# Nanobody substitutions against a Cyanobium cAMP-binding protein

The target is a cAMP-binding protein from an unclassified Cyanobium.

Target sequence: MRMLSHNGSIQEFEPGAAIFRAGEQGDCMYGVLEGNVRLAWADGSEAEQLGAGRCFGQGALVQPDHRRYGTATATEPTKLIVMRREGMLFAIEQLPMFALQLLESTERRLQHLRELVA

Starting nanobody, numbered sequentially rather than by an antibody scheme: QVQLQESGGGLVQAGGSLRLSCAASGRSISNYLMGWFRQAPGKEREFVATISKSGSSTYYTDSVKGRFTISRDNAKNTVYLQMNSLKPDDTAVYYCAAPTVRGGFFEYREAYGYWGQGTQVTVSS

Predicted structure:
Amino acid sequence: MRMLSHNGSIQEFEPGAAIFRAGEQGDCMYGVLEGNVRLAWADGSEAEQLGAGRCFGQGALVQPDHRRYGTATATEPTKLIVMRREGMLFAIEQLPMFALQLLESTERRLQHLRELVA
Amino acid sequence: QVQLQESGGGLVQAGGSLRLSCAASGRSISNYLMGWFRQAPGKEREFVATISKSGSSTYYTDSVKGRFTISRDNAKNTVYLQMNSLKPDDTAVYYCAAPTVRGGFFEYREAYGYWGQGTQVTVSS
């Protein structure tokens, strides 16, 4: 991974690289531009696989403790756009479809959690 | 089809100011968020600032916060970038951009389908 991947709000990850780990503090969320991200719960069980166009990590921006509740790992060469809280709020206000994407992501995660506990 | 034309660039000493204009033609930009990007030699085009369609909300990349102000005049179909306290690191070609893609990725250059030709800003030390 090269430091030039941080030009602007874009970060790039090699396969196997951790984007963040469960328990860490977070100050940003991510959108997948290219590649794939595996989300896992703290116990290591898979929560979701996320391809291009999908978002993750917003929990750290909305929960009071700003904590990552899972681990995000790139499973192939992956390009992410990084969005801090101010950018997220601007996007929600000005791009209502972004807010719907966040709601959809949350619903999918709840569905996966239900399947794990059934 | 929208055509964008930037103007107002030039050579300025560090600490100086410039005001860039982006005149739009071919269609009204009043219903679209608009952005400014810049490209320094040997680097990729990077996000600078964006403004809501009404002009009521703005967002800036960290390196320009407090120094640059984006604004718009929808009656004139024009977007502006007031650049104060300029630094040599601000040297770049500045581009005005209009979106073709929905979503929350407004800092990503591929969210924009319409670009001007650019205006050169050079800040000497």

All structures and binding outcomes described here come from computation, and none from experiment.

## CDR2 and the middle of CDR3

The first candidate carries S52D, at a CDR2 serine that rests against target Q94. Computed binding goes down sharply relative to the starting design. No reliable bound arrangement emerges, so the aspartate's contacts are unknown. It may be too large for the site, or its charge may be unwelcome near target E93.

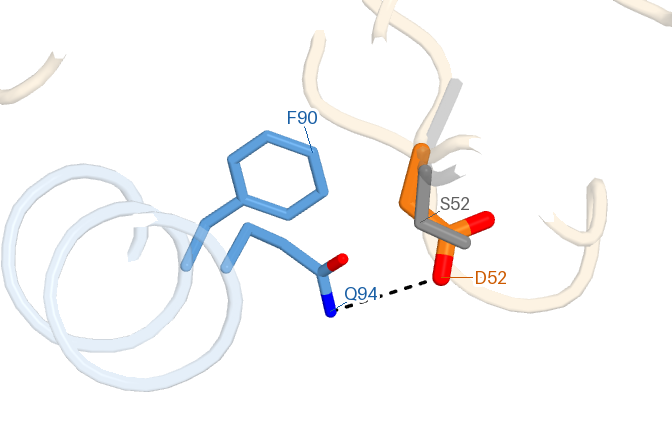
S52D is shown with target F90 and Q94; in the close-ups, the old side chain is gray, the new one orange and target residues blue. Dashes in these pictures mark polar contacts in a single prediction; some don't hold up in repeat predictions, and the text doesn't count them.

S57I replaces another CDR2 serine, which lies against target F90 and forms hydrogen bonds with target E93 and Q94. The substitution is predicted to be strongly deleterious, and the binder's placement again becomes uncertain. Isoleucine cannot form side-chain hydrogen bonds, and its branched shape probably fits poorly beside these polar residues.

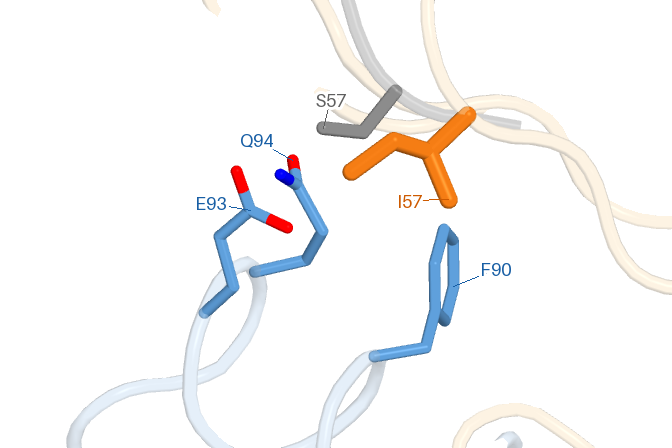
S57I is shown with target F90, E93 and Q94.

In CDR3, V101K changes a valine that has no persistent contact with the target. Computed binding goes up, and this candidate becomes the running best. The lysine makes no persistent contact either, so the contacts do not explain the gain. One possibility is that a charged side chain suits a solvent-facing position better than a hydrophobic one.

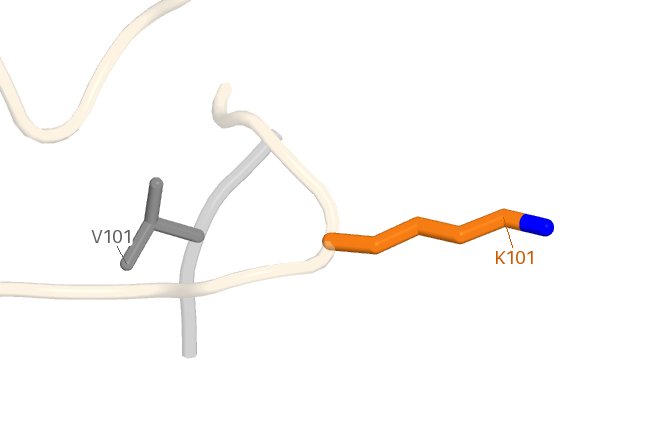
V101K is shown with the old binder laid onto the new pose, and no target residue is near enough to be drawn.

With K101 retained, S52V replaces the serine next to target Q94 with a small, branched hydrocarbon. It is expected to reduce affinity greatly, and the model yields no dependable complex. Because valine is uncharged, charge alone is unlikely to explain the sensitivity of this position. The site may need the small size of serine, its hydroxyl, or both.

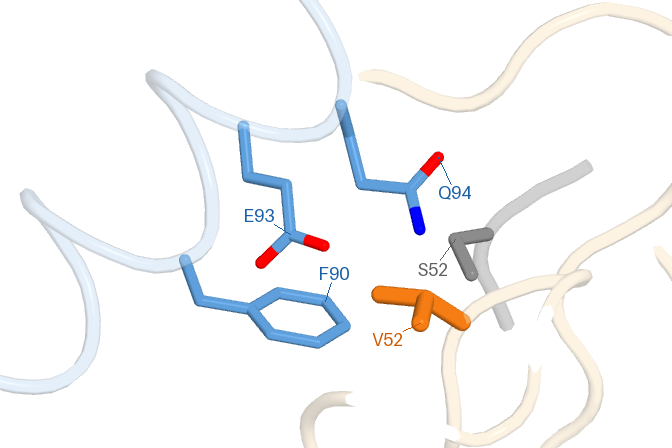
S52V is shown with target F90, E93 and Q94.

The next candidate repeats S52D at the same Q94-facing serine, now in the binder containing K101. It is predicted to weaken binding, though less severely than on the starting design. This time the complex can be modelled, and D52 touches target Q94. Keeping that contact is evidently insufficient, perhaps because a carboxylate is costly to shield from water at the interface.

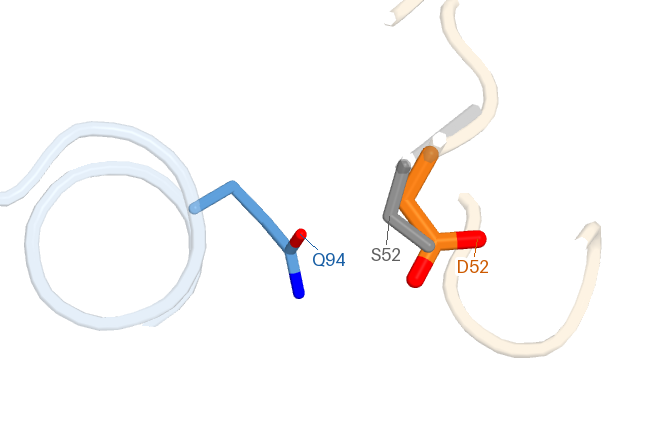
S52D in the K101 background is shown with target Q94.

G103T adds a side chain at a CDR3 glycine that has no lasting target contact. The substitution is predicted to be beneficial and joins K101 in the running best. T103 only grazes target L95, and the larger changes occur nearby. Binder F105 leaves target L33 and G53 and gains target Y30, M83 and F98, while binder E107 loses target I81. Threonine is less flexible than glycine and may favor a loop shape that seats F105 better among hydrophobic residues.

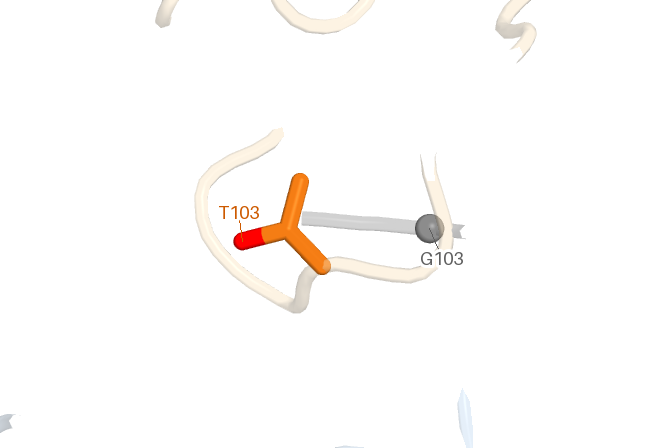
G103T is shown alone, as no target residue is near enough to be drawn.

## Positions around target F90 and L95

T58V exchanges a hydroxyl for a methyl group at a CDR2 position that only brushes target F90. Computed binding is essentially unchanged, and the running best keeps T58. Valine makes the same marginal contact, while binder F105 loses its contact with target Y30. Neither that contact nor the threonine hydroxyl appears to be essential.

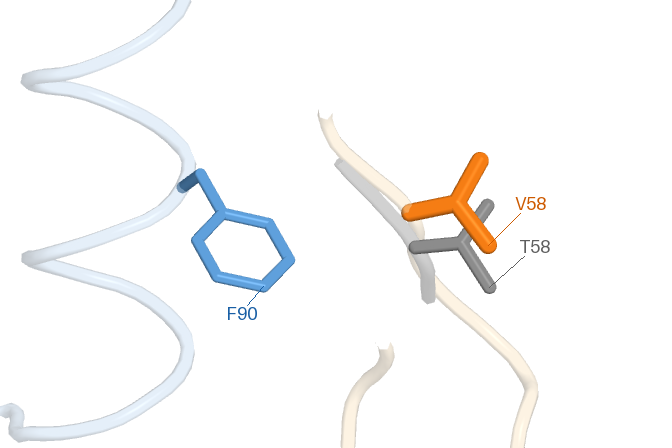
T58V is shown with target F90.

Binder T50 sits directly against target F90, and T50W puts the largest aromatic side chain in its place. This candidate is predicted to weaken binding severely, with no trustworthy position for the binder on the target. Binder L33, S57, Y59 and F106 already surround F90, so there is probably too little room for an indole ring.

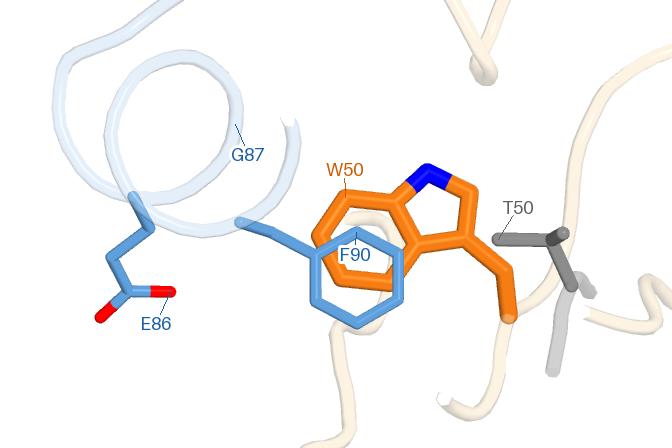
T50W is shown with target E86, G87 and F90.

P99L alters a proline near the beginning of CDR3 that does not consistently reach the target. It is expected to enhance affinity, and the running best now carries L99, K101 and T103. The leucine lies against target L95, which binder L33 also touches. Burying these aliphatic surfaces together is a likely source of the gain, although removing proline also frees the backbone.

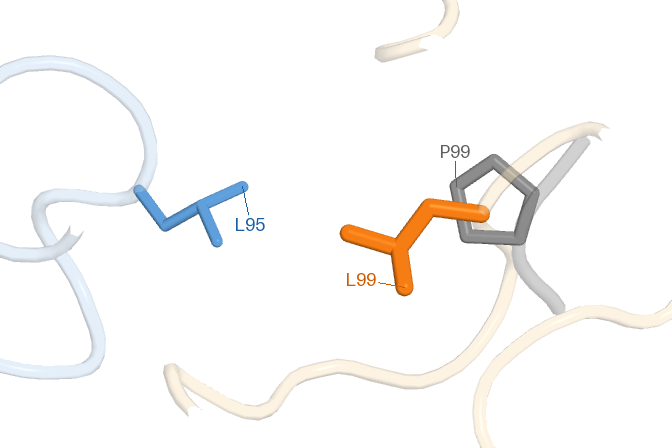
P99L is shown with target L95.

In CDR1, L33I changes the branching of the binder leucine that contacts target F90 and L95. Computed binding goes down, so the leucine stays. I33 loses both hydrophobic partners and meets target Q94 instead. In CDR2, S52 loses Q94, and S57 switches its hydrogen bond from Q94 to target E93. Binder K65 also moves away from the like-charged target R84, which evidently does not compensate. Since the two side chains are equal in size and similar in hydrophobicity, shape is the likely cause.

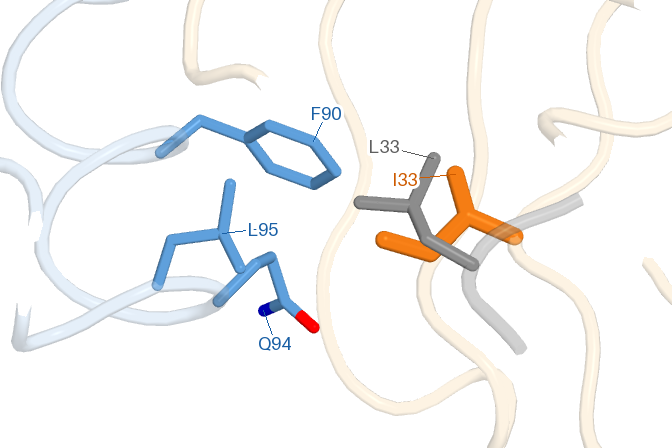
Binder L33I is shown with target F90, Q94 and L95.

L99G removes the side chain that the running best places against target L95. The candidate is predicted to be deleterious and is not kept. Glycine has no stable target contact, and binder L33 shifts from L95 to target Q94, although binder R102 now reaches L95. CDR2 rearranges as it does with L33I. Both proline and glycine fare worse than leucine here, which suggests that the benefit comes from hydrophobic contact and not simply from a freer backbone.

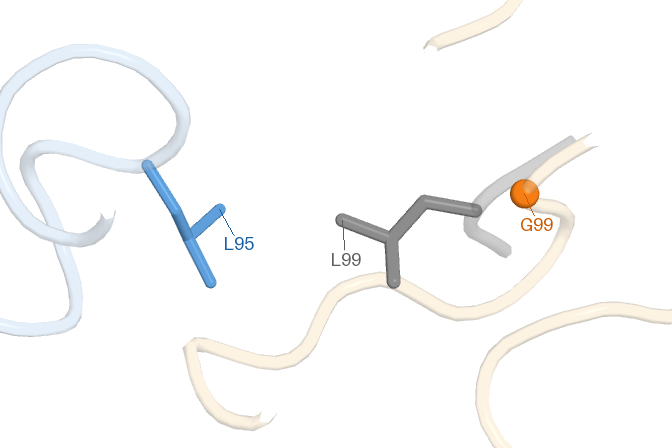
L99G is shown with target L95.

## CDR3 at the target strands, and flanking positions

Binder F105 contacts target Y30, G31, C55, I81 and M83 on the strands, along with helical F98. F105V, which shortens this side chain, is expected to reduce affinity substantially. Of those partners, valine retains only I81. Elsewhere, binder L33 gains target Q94 and binder S57 loses its hydrogen bond to that residue. Valine is hydrophobic but probably too small to fill the space that the phenyl ring occupies.

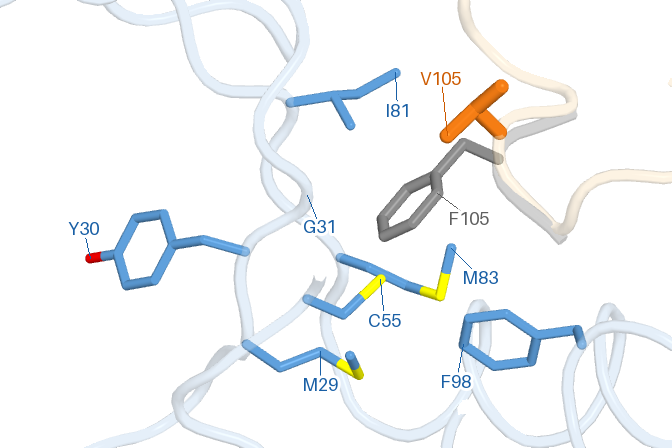
F105V is shown with target M29, Y30, G31, C55, I81, M83 and F98.

The adjacent binder glycine makes only glancing contact with target M83, A91, L95 and F98, and G104Y gives it an aromatic ring. Computed binding falls steeply. The tyrosine lies against target L95, F98 and Q101, but binder L33 loses L95, S52 loses Q94, and S57 trades its hydrogen bond to Q94 for one to target E93. The ring seems to make its new contacts by displacing the existing interface. Glycine may also permit a backbone turn that other residues disfavor.

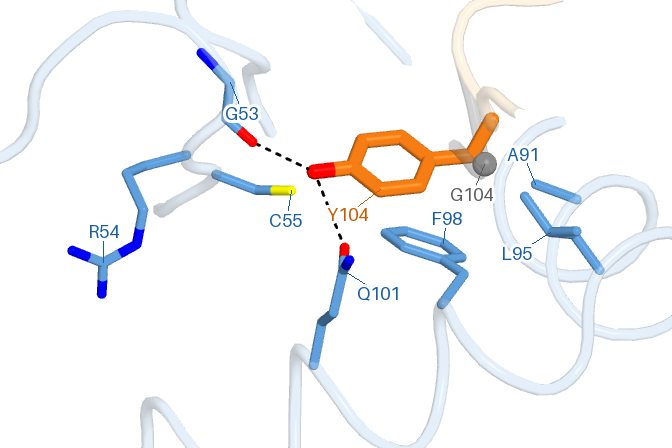
G104Y is shown with target G53, R54, C55, A91, L95, F98 and Q101.

F105G removes the whole side chain that spans the target strands and F98. This substitution is predicted to be highly deleterious. G105 has no persistent contact, and the only gain is between binder L33 and target Q94. Together with the valine result, this points to the buried phenyl ring as a principal anchor.

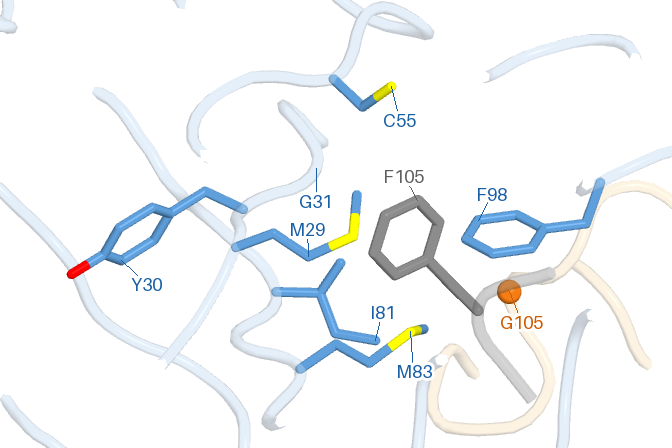
F105G is shown with target M29, Y30, G31, C55, I81, M83 and F98.

In the running best, binder S57 touches target F90 and forms a hydrogen bond with Q94. S57N is predicted to be neutral, and serine is retained. Asparagine preserves both interactions and also rests against Q94. Its contrast with isoleucine, tested on the starting design, suggests that this position accepts some extra size when the side chain is polar.

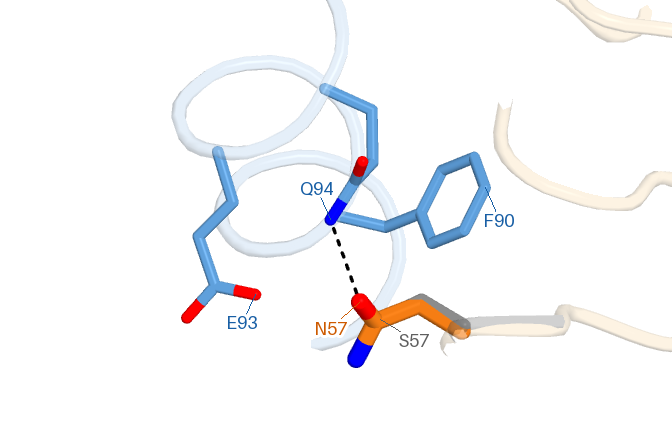
S57N is shown with target F90, E93 and Q94.

G104R places a long, charged side chain at the glycine that skims target M83, A91, L95 and F98. It is predicted to weaken binding. The arginine touches F98 and forms hydrogen bonds with target Q101 and the backbone of target G53, while binder F106 gains target Q94. However, binder L33 loses L95, and CDR2 shifts just as it does with G104Y. Chemically different side chains thus produce the same displacement, implying that bulk or the loss of glycine's flexibility is the problem.

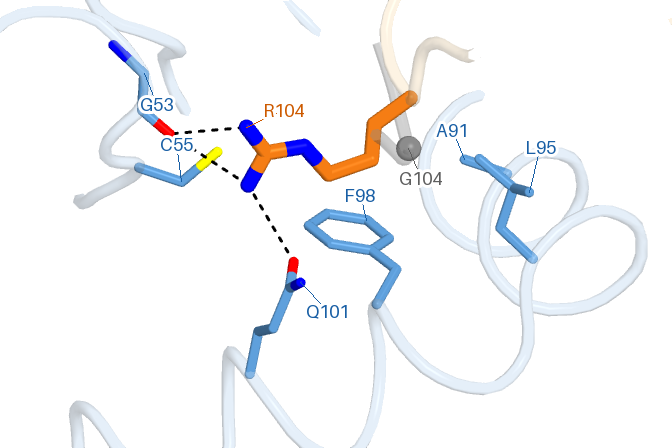
G104R is shown with target G53, C55, A91, L95, F98 and Q101.

T58S removes a methyl group from the binder threonine at the fringe of target F90. Computed binding stays about level, and the substitution is not carried forward. Serine keeps the faint F90 contact, while binder S57 loses its hydrogen bond to target Q94. Position 58 appears tolerant of small side chains, and that hydrogen bond seems dispensable by itself.

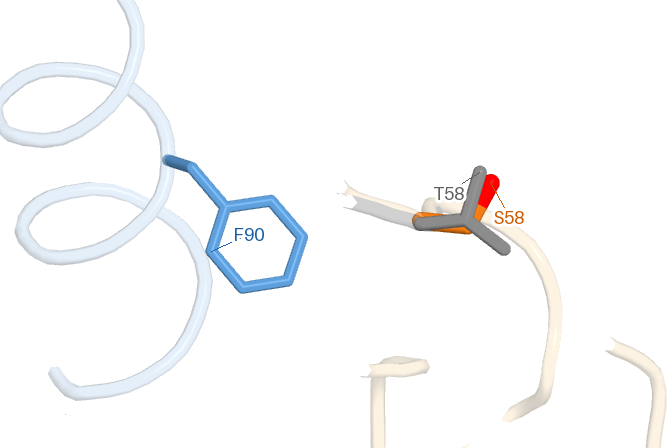
T58S is shown with target F90.

Binder Y108 lies against target L33 and I81, and Y108D replaces its ring with a short acidic group. The substitution is expected to leave affinity about the same, so tyrosine remains. D108 keeps contact with I81 but loses target L33. Unlike F105, this aromatic residue seems to contribute little, perhaps because it sits at an exposed edge.

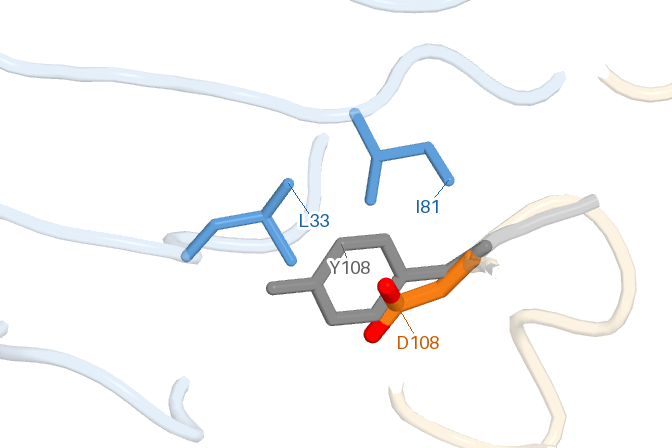
Y108D is shown with target L33 and I81.

## What the target favors

The best design overall combines P99L, V101K and G103T, all in CDR3. Its modelled interface is confident, and it is predicted to bind much more strongly than the starting nanobody.

Final sequence: QVQLQESGGGLVQAGGSLRLSCAASGRSISNYLMGWFRQAPGKEREFVATISKSGSSTYYTDSVKGRFTISRDNAKNTVYLQMNSLKPDDTAVYYCAALTKRTGFFEYREAYGYWGQGTQVTVSS

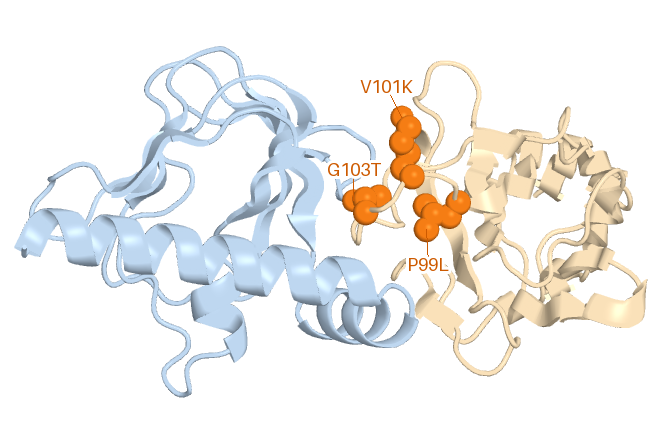
The final complex is shown with the target in pale blue, the binder in pale orange and side chains that differ from the start as orange spheres.

The predictions favor a binder that covers two hydrophobic regions. One, formed by the target strands and F98, calls for a large hydrophobic side chain at binder position 105, where phenylalanine far outperforms valine and glycine. The other, around target F90 and L95, is best served among the tested residues by leucines at binder positions 33 and 99. Binder Y59 and F106 also cover F90, and binder D62 and K65 form salt bridges with target R84 and E86, but the importance of these residues is untested.

Around these anchors, the predictions favor compact residues in the binder: threonine at 50, serine at 52, serine or asparagine at 57, and glycine at 104. Lysine at 101 and threonine at 103 appear to help indirectly, while positions 58 and 108 tolerate the substitutions tried. The changes to avoid are shrinking F105 or L99, altering the branching of binder L33, adding bulk at 50 or 104, and placing aspartate at 52 or branched hydrophobic residues at 52 or 57. Even new hydrogen bonds or aromatic contacts are predicted to bring no net benefit when they disturb the fit around target Q94 and L95.